User: The target is a bacterial DUF4376 domain-containing protein, or perhaps one domain of it: MSHVWTVQALDYAVSSGGKTNVVGTVHWRATKTQGDDIVEVYGTVGLADPGDTFIEWAKVTQADAIAWAKAALGSDEVTRLEASLDAQLTEKITPTTGSGRPWAA

The starting binder is a nanobody: EVQLVESGGGLVQAGGSLRLSCAASGRTSSINIMGWFRQAPGKERTFVARIFVLVENTYYADSVKGRFTISRDNAKNTVYLQMNSLKPEDTAIYYCAASSSAYGFTDANYWGQGTQVTVSS

Co-folded model of the target and the binder:
Amino acid sequence: MSHVWTVQALDYAVSSGGKTNVVGTVHWRATKTQGDDIVEVYGTVGLADPGDTFIEWAKVTQADAIAWAKAALGSDEVTRLEASLDAQLTEKITPTTGSGRPWAA
Amino acid sequence: EVQLVESGGGLVQAGGSLRLSCAASGRTSSINIMGWFRQAPGKERTFVARIFVLVENTYYADSVKGRFTISRDNAKNTVYLQMNSLKPEDTAIYYCAASSSAYGFTDANYWGQGTQVTVSS
């Protein structure tokens, strides 16, 4: 089973360092699915100046933004987040705790 | 600190191929991107290609797109630049670069000493 990373939004500066619409924040999400059971974690990362690898806003791909987010998080944090998804999915499939409001049934 | 050592440069005829290597050593755990720049005689150092360490996401300068391929081996501390269909305009010193930046190279990058590539017509 694989972890799926997506980008929900990018925040950009309209003008920065002589460039237009420069991405500065990535709103990322990671999910893991088994059957109908879906678990997720999400967050944001800030980016430094793109320099020579600046990509025009219209040409930015989700693959680019995922790469930026994973680099900003670093390998240890990506590993921790993915392990958290594994643990959450296991608990969802075979619960050891629960929550709810019995009066709302 | 991080040390970068390039190899694989040389003399080649136009239309030929070369493969450059860059081995990184030292405190490499903080490196997020690696790549290549080049400097022709009397010119500024210019960007060639970049790859992320954690994922194979690549980016190329327009002048090399389709001819050069950047890659990273399973050791993750070595990057390669496969240069095909070489032109005299590709003649330059090629520098390996590494950065802890998550986005692009900065003024505080690590650099190798460079390897000469000469393409004869």
């Amino acid at each position: 089973m694989s972890h799926v990373w997506t980008v929900q939004a990018l925040d950009y500066a309209v003008s920065s360092g002589g460039k237009t619409n420069v991405v500065g924040t990535v709103h990322w999400r990671a999910t893991k699915t088994q059957g109908d059971d879906i678990v997720e974690v999400y967050g944001t990362v800030g980016l430094a100046d793109p320099g020579d690898t600046f990509i025009e806003w219209a040409k930015v791909t989700q693959a680019d933004a995922i790469a930026w987010a994973k680099a900003a998080l670093g390998s240890d944090e990506v590993t921790r987040l993915e392990a958290s998804l594994d643990a959450q999915l296991t608990e969802k499939i075979t619960p050891t705790t629960g929550s709810g409001r019995p009066w709302a049934a | 600190e991080v040390q970068l050592v390039e190899s694989g440069g040389g003399l080649v005829q136009a239309g030929g191929s070369l493969r450059l290597s860059c081995a990184a050593s030292g405190r490499t755990s903080s490196i997020n991107i690696m790549g290549w720049f080049r400097q022709a005689p009397g010119k500024e150092r210019t960007f060639v290609a970049r790859i992320f360490v954690l994922v194979e996401n690549t980016y190329y300068a327009d002048s090399v797109k389709g001819r050069f391929t950047i890659s990273r081996d399973n050791a993750k501390n070595t990057v390669y630049l496969q240069m095909n269909s070489l032109k005299p305009e590709d003649t330059a010193i090629y520098y390996c670069a590494a950065s802890s930046s998550a986005y692009g190279f900065t003024d505080a990058n690590y650099w190798g000493q460079g390897t000469q590539v000469t393409v004869s017509s």

Where does it sit?

Expert: Against a target helix and the neighboring loop, with each chain numbered sequentially. The binder's CDR2 lies along target D64, A67, W68, K70 and A71, while CDR3 reaches the loop around target P50 and T53. All structures and binding changes here are computed, with no measurement to confirm them.

User: My claim is that the binder variant N57H, A102G, T106R binds about as well as the start. True or false?

Expert: False; it is predicted to bind far worse. Originally, N57 hydrogen-bonds to target D64, A102 touches target A71 and A72, and T106 has no steady contact. The variant has no reliable pose, leaving the cause unclear.

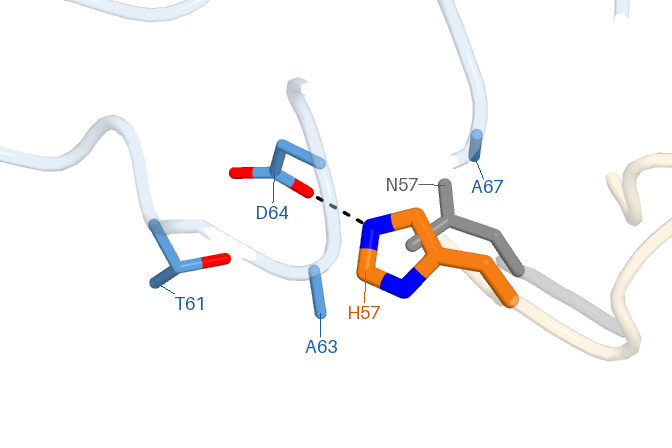
N57H near target A63, D64 and A67, with the old side chain gray, the new one orange and target residues blue. Each close-up shows one of several predicted models, with close polar atoms joined by dashes; the text goes by what most predictions agree on, which may be fewer bonds.

User: Is F52Y, N57H, T106R worse than the running best, still the start?

Expert: Yes, it is predicted to be worse. In CDR2, Y52 adds a hydrogen bond to target W68 and H57 keeps the bond to target D64. In CDR3, R106 reaches target D49 and P50. However, binder F47 leaves target D52 and T53, and binder L54 leaves target G74. New hydrogen bonds evidently don't guarantee a gain.

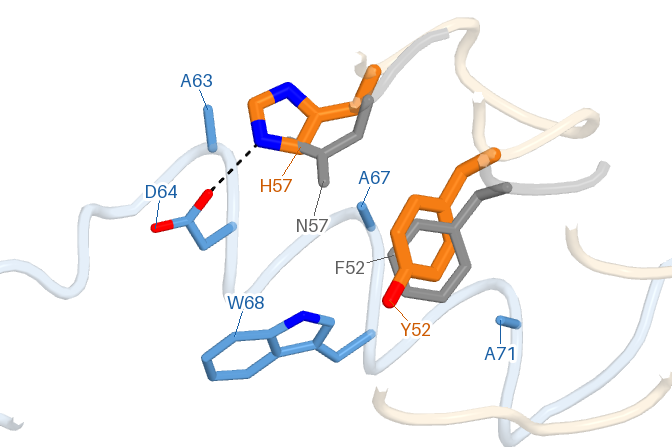
F52Y and N57H beside target D64, A67 and W68.

User: Describe the change in predicted affinity from L54I, N57L, G104V.

Expert: It falls steeply, and no dependable pose emerges. L54 normally rests on target K70, G74 and S75. Leucine at 57 cannot hydrogen-bond to target D64, and valine might crowd the target loop that G104 grazes.

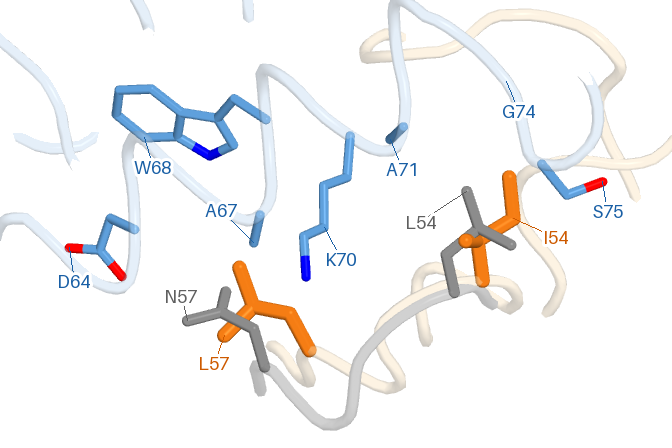
L54I and N57L near target D64, K70 and S75.

User: What would you anticipate from F52L, N57T, Y103W?

Expert: A large predicted decline, with the placement uncertain. Leucine removes the ring lying on target A67, W68 and A71, threonine may be too short to reach target D64, and tryptophan adds bulk where Y103 fits against target V23, L47 and P50.

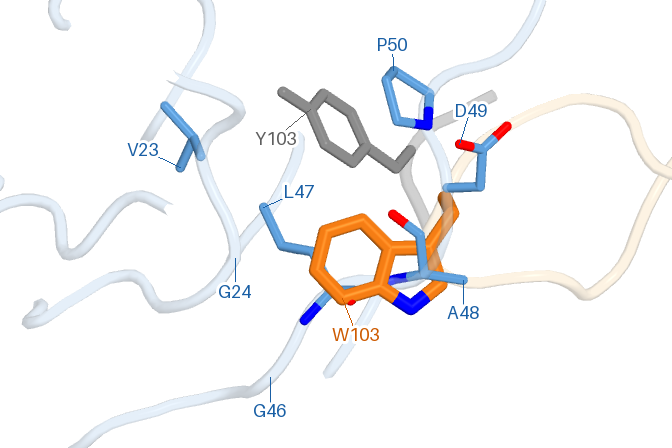
Y103W laid onto the earlier pose, near target V23, L47 and P50.

User: Is V55A, N57H, A102G a gain or a loss?

Expert: A predicted gain, and all three mutations carry forward. A55 keeps target A67 but releases K70. H57 retains the bond to target D64 and adds packing on A63, while G102 only skims the helix. Binder Y59 now hydrogen-bonds to target D64 and W68, though it and binder F47 leave target T53. Smaller side chains may let the binder settle differently. The first variant differs only in having V55 and R106, so context matters greatly.

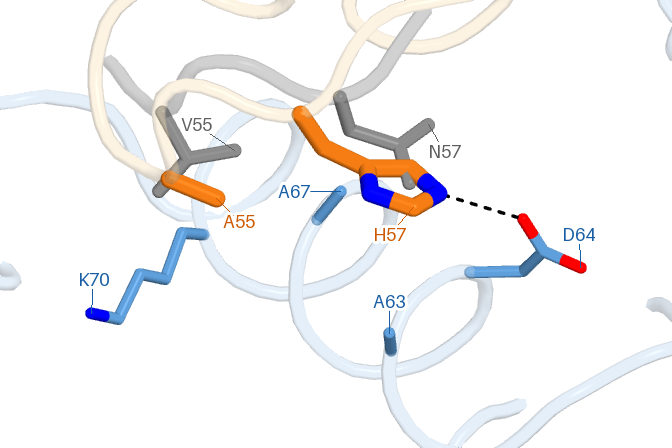
N57H and V55A beside target A63, D64, A67 and K70.

User: Does L54F, Y59R, G102L improve binding?

Expert: No, predicted binding is much worse, with no trustworthy pose. Arginine could in principle pair with target D64, but it lacks the ring Y59 sets against target I55. The other mutations add bulk close to the target helix.

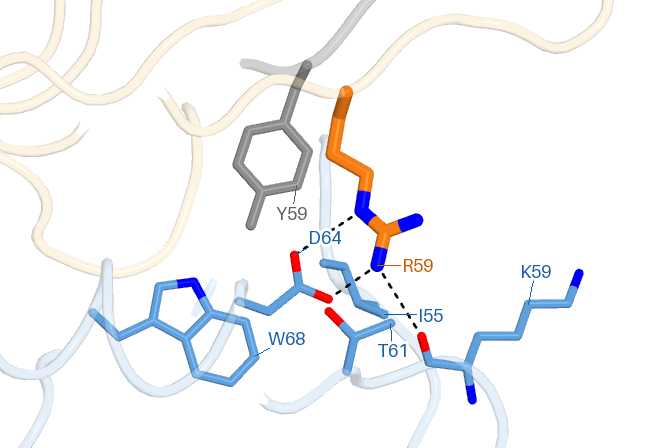
Y59R near target I55, D64 and W68.

User: S29Q, H57V, Y103W binds about as well as the running best. True or false?

Expert: False; it is modelled as far worse. In CDR1, Q29 gains a backbone hydrogen bond to target S75. W103 spreads over more of the target loop, trading a backbone bond to T53 for a bond to A48. V57 loses target A63 and the D64 bond, which may outweigh the added contact.

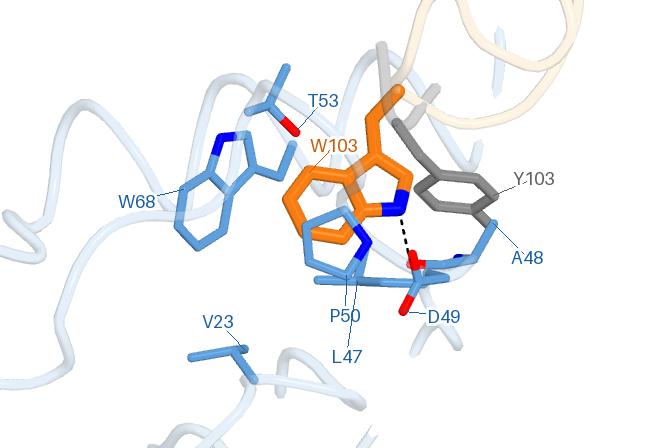
Y103W among target L47, A48, P50 and W68.

User: Is F52Y, S99T, Y103I worse than the running best?

Expert: No, it is predicted to be better and becomes the running best. Y52 keeps the ring on target A67, W68 and A71, while T99, like the serine, makes no steady contact. I103 keeps the backbone bond to target T53 and nestles against L47, P50 and W68. Binder T106 now meets target D52. A compact hydrophobic side chain may suit that nonpolar patch, though no mutation is tested alone.

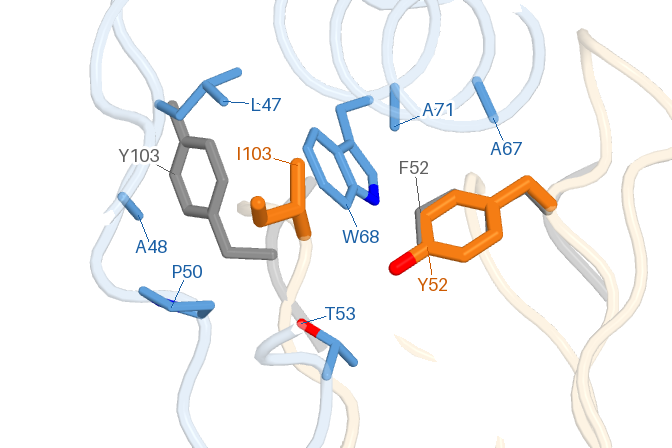
Y103I and F52Y near target L47, P50, W68 and A71.

User: How does predicted affinity change with S29V, N32S, G102Y?

Expert: It drops sharply. V29 remains peripheral, and the shorter S32 loses CDR1's hydrogen bond to the backbone of target A71. Y102 gains packing on target L47, A48, A71 and A72, but binder I103 leaves target W68 and binder T106 stops packing on target D52. The ring may displace its CDR3 neighbors.

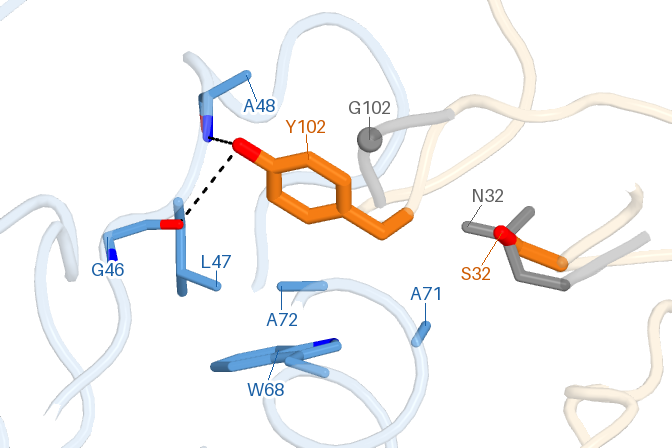
G102Y and N32S near target L47, A48 and A71.

User: What should I expect from Y52S, Y59D, T106L?

Expert: A severe predicted decline, without a credible pose. Both tyrosine rings leave the interface, aspartate risks repelling target D64, and leucine lacks the hydroxyl that T106 offers target D52.

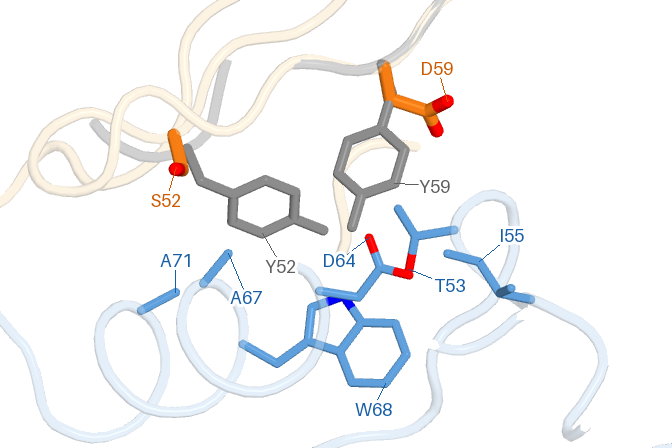
Y52S and Y59D laid onto the earlier pose, near target I55, D64 and W68.

User: Gain or loss for Y52L, L54P, T106D?

Expert: Seemingly a heavy loss, as the prediction finds no firm placement. Leucine replaces the flat ring against target W68, proline may distort CDR2, and aspartate would bring negative charge toward target D52.

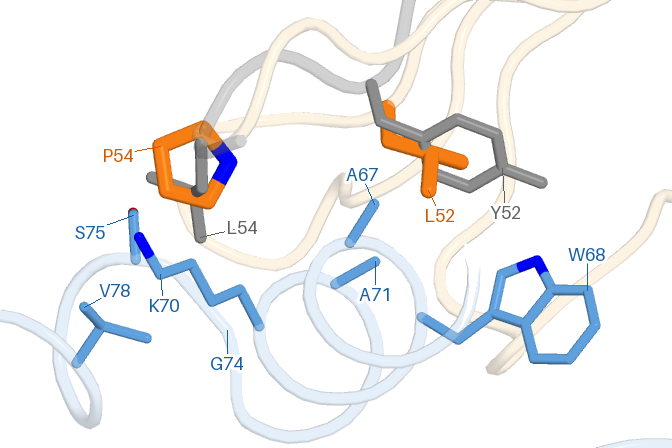
Y52L and L54P near target W68, K70 and S75.

User: Does N32K, R50K, A55S improve binding?

Expert: No, it is expected to weaken binding greatly, and the pose is unresolved. The mutations replace the amide that bonds to target A71, shorten the CDR2 side chain lying on target T53, and put a hydroxyl beside nonpolar target A67. Any could contribute.

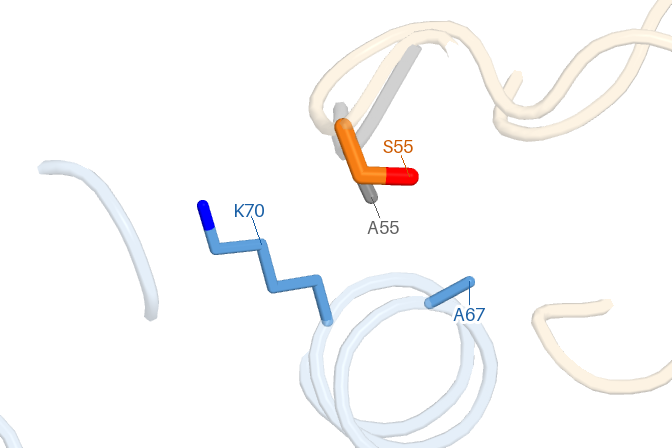
A55S laid onto the earlier pose, beside target A67 and K70.

User: N32I, Y52T, F105R is about equal to the running best. True or false?

Expert: False; predicted binding is far worse, with no convincing pose. Isoleucine's side chain cannot hydrogen-bond to target A71, and threonine offers the helix much less surface than tyrosine. F105 only brushes target D52 and T53, so arginine's effect there is unknown.

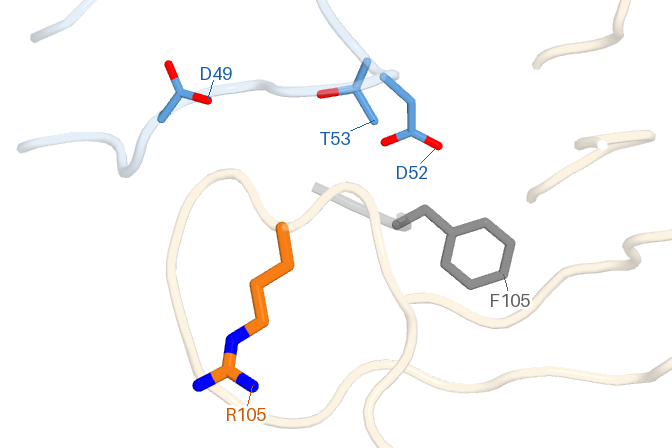
F105R laid onto the earlier pose, near target D49, D52 and T53.

User: Is L54I, G102W, T106S worse than the running best?

Expert: Yes, much worse in the prediction. I54 keeps leucine's contacts and W102 gains target L47, A71 and A72. However, S106 loses the hydrogen bonds to target D52, which now has binder D107's like charge nearby. Binder N32 loses its bond to target A71, and binder R50 leaves target T53. Bulk at 102 may be shifting the interface.

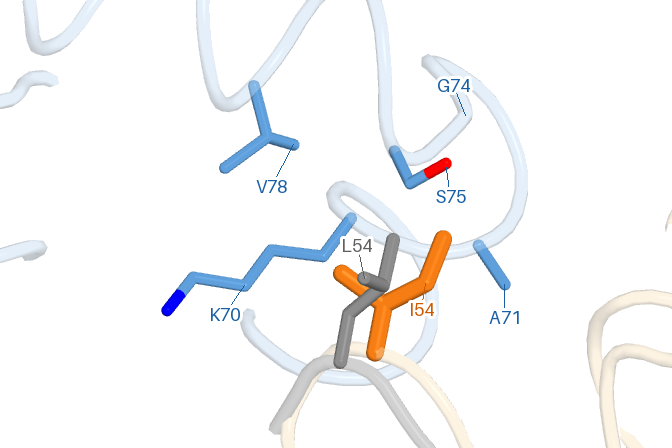
L54I beside target K70, G74 and S75.

User: What happens to predicted affinity with L54I, A55F, Y59G?

Expert: It falls a long way, and no clear pose remains. Glycine removes Y59's packing on target I55 and its bond to D64, while phenylalanine may be too large where binder A55 meets target A67.

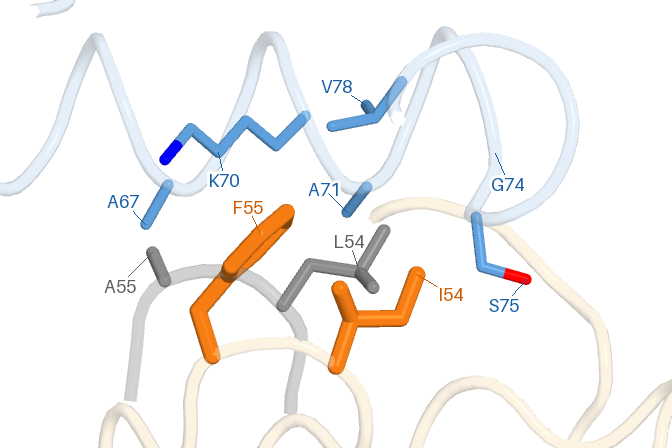
L54I and A55F near target A67, K70 and S75.

User: What outcome would you anticipate for Y59H, G102Y, F105G?

Expert: A steep predicted decline. H59 loses target D64 and hardly reaches I55, while G105 stays as marginal as the phenylalanine. Y102 again fills space near target L47 and A71, and again binder I103 leaves target W68, which suggests crowding. Binder T106 also loses a bond to target D52.

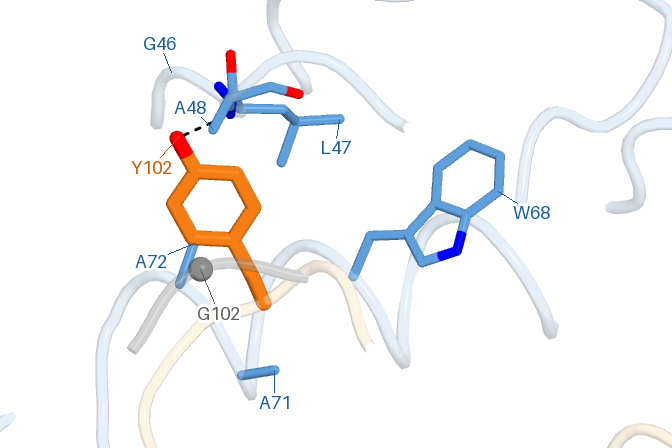
G102Y among target L47, A48, A71 and A72.

User: Is I31T, T106R, N109D a gain or a loss?

Expert: A predicted gain, making it the running best. Positions 31 in CDR1 and 109 in CDR3 have no steady target contact before or after. R106 keeps a backbone hydrogen bond to target D52 but gives up threonine's other contacts, so the contacts don't explain the improvement. Positive charge might suit this acidic loop, but T106R also appears in two poorer variants.

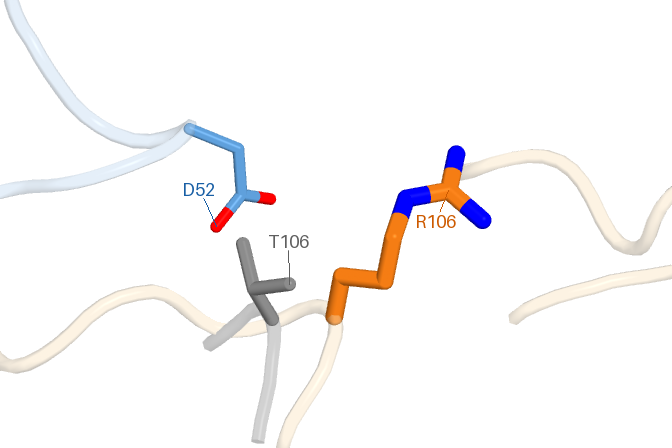
T106R beside target D52.

User: Does Y52M, S101Y, R106I improve binding?

Expert: No, it is computed to be far worse and yields no reliable pose. Flexible methionine replaces the ring on the target helix, tyrosine adds bulk where S101 grazes target A71, and isoleucine removes a positive charge near target D52.

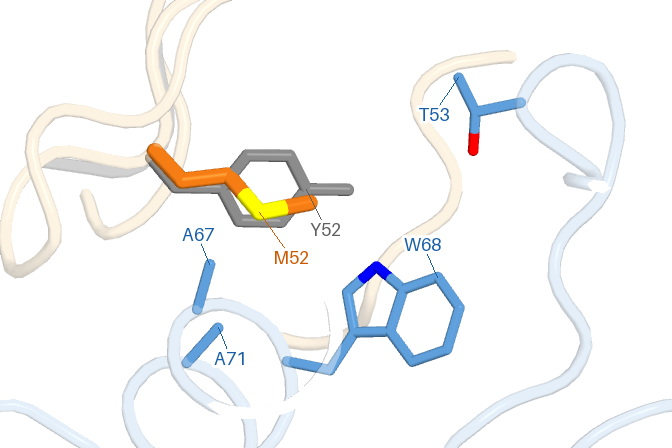
Y52M near target A67, W68 and A71.

User: R50H, H57M, G102H matches the running best. True or false?

Expert: False; predicted binding is much weaker. H50 still touches target T53, and M57 keeps its packing but loses the bond to target D64. H102 wedges among target L47, A48, A71 and A72, while binder R106 loses its bond to target D52. A missing polar anchor and crowding are both plausible causes.

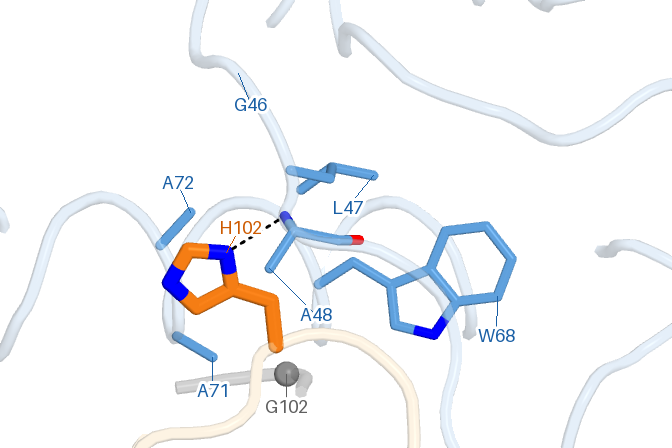
G102H among target L47, A48, A71 and A72.

User: Which design is best overall, and what does this target want?

Expert: The best carries I31T, F52Y, V55A, N57H, S99T, A102G, Y103I, T106R and N109D. Its modelled interface is confident, and it is predicted to bind far better than the start: EVQLVESGGGLVQAGGSLRLSCAASGRTSSTNIMGWFRQAPGKERTFVARIYVLAEHTYYADSVKGRFTISRDNAKNTVYLQMNSLKPEDTAIYYCAATSSGIGFRDADYWGQGTQVTVSS

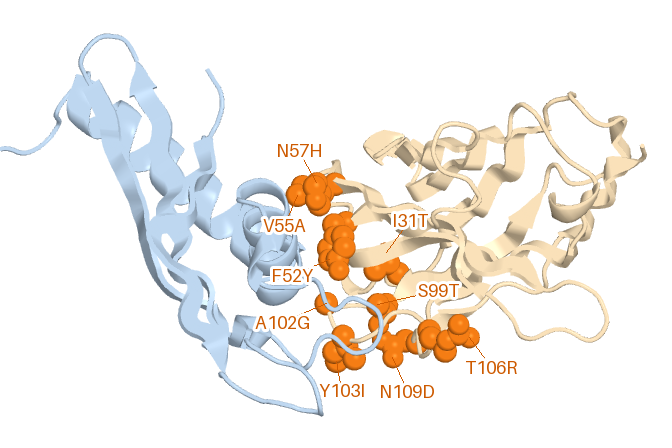
The final complex, with the target pale blue, the binder pale orange and side chains that differ from the start as orange spheres.

The predictions favor a CDR2 fitted closely to the target helix. That means an aromatic ring at binder 52 over target A67, W68 and A71, leucine at 54 against target K70, G74 and S75, and a small alanine at 55. Histidine at 57 and tyrosine at 59 combine packing with hydrogen bonds to target D64. Binder N32 bonds to the backbone of target A71, and binder R50 rests on target T53.

In CDR3, they favor glycine at 102, isoleucine over tryptophan at 103, and backbone hydrogen bonds from 105 and 106 to target D52, though I103 is not a steady contact in the final model.

They disfavor bulk at binder 102, even when it adds contacts, along with nonaromatic residues at 52, nonpolar residues at 57 and replacing Y59. Acidic side chains facing target D52 or D64 also look risky. Since the mutations always come in groups, each preference is an inference.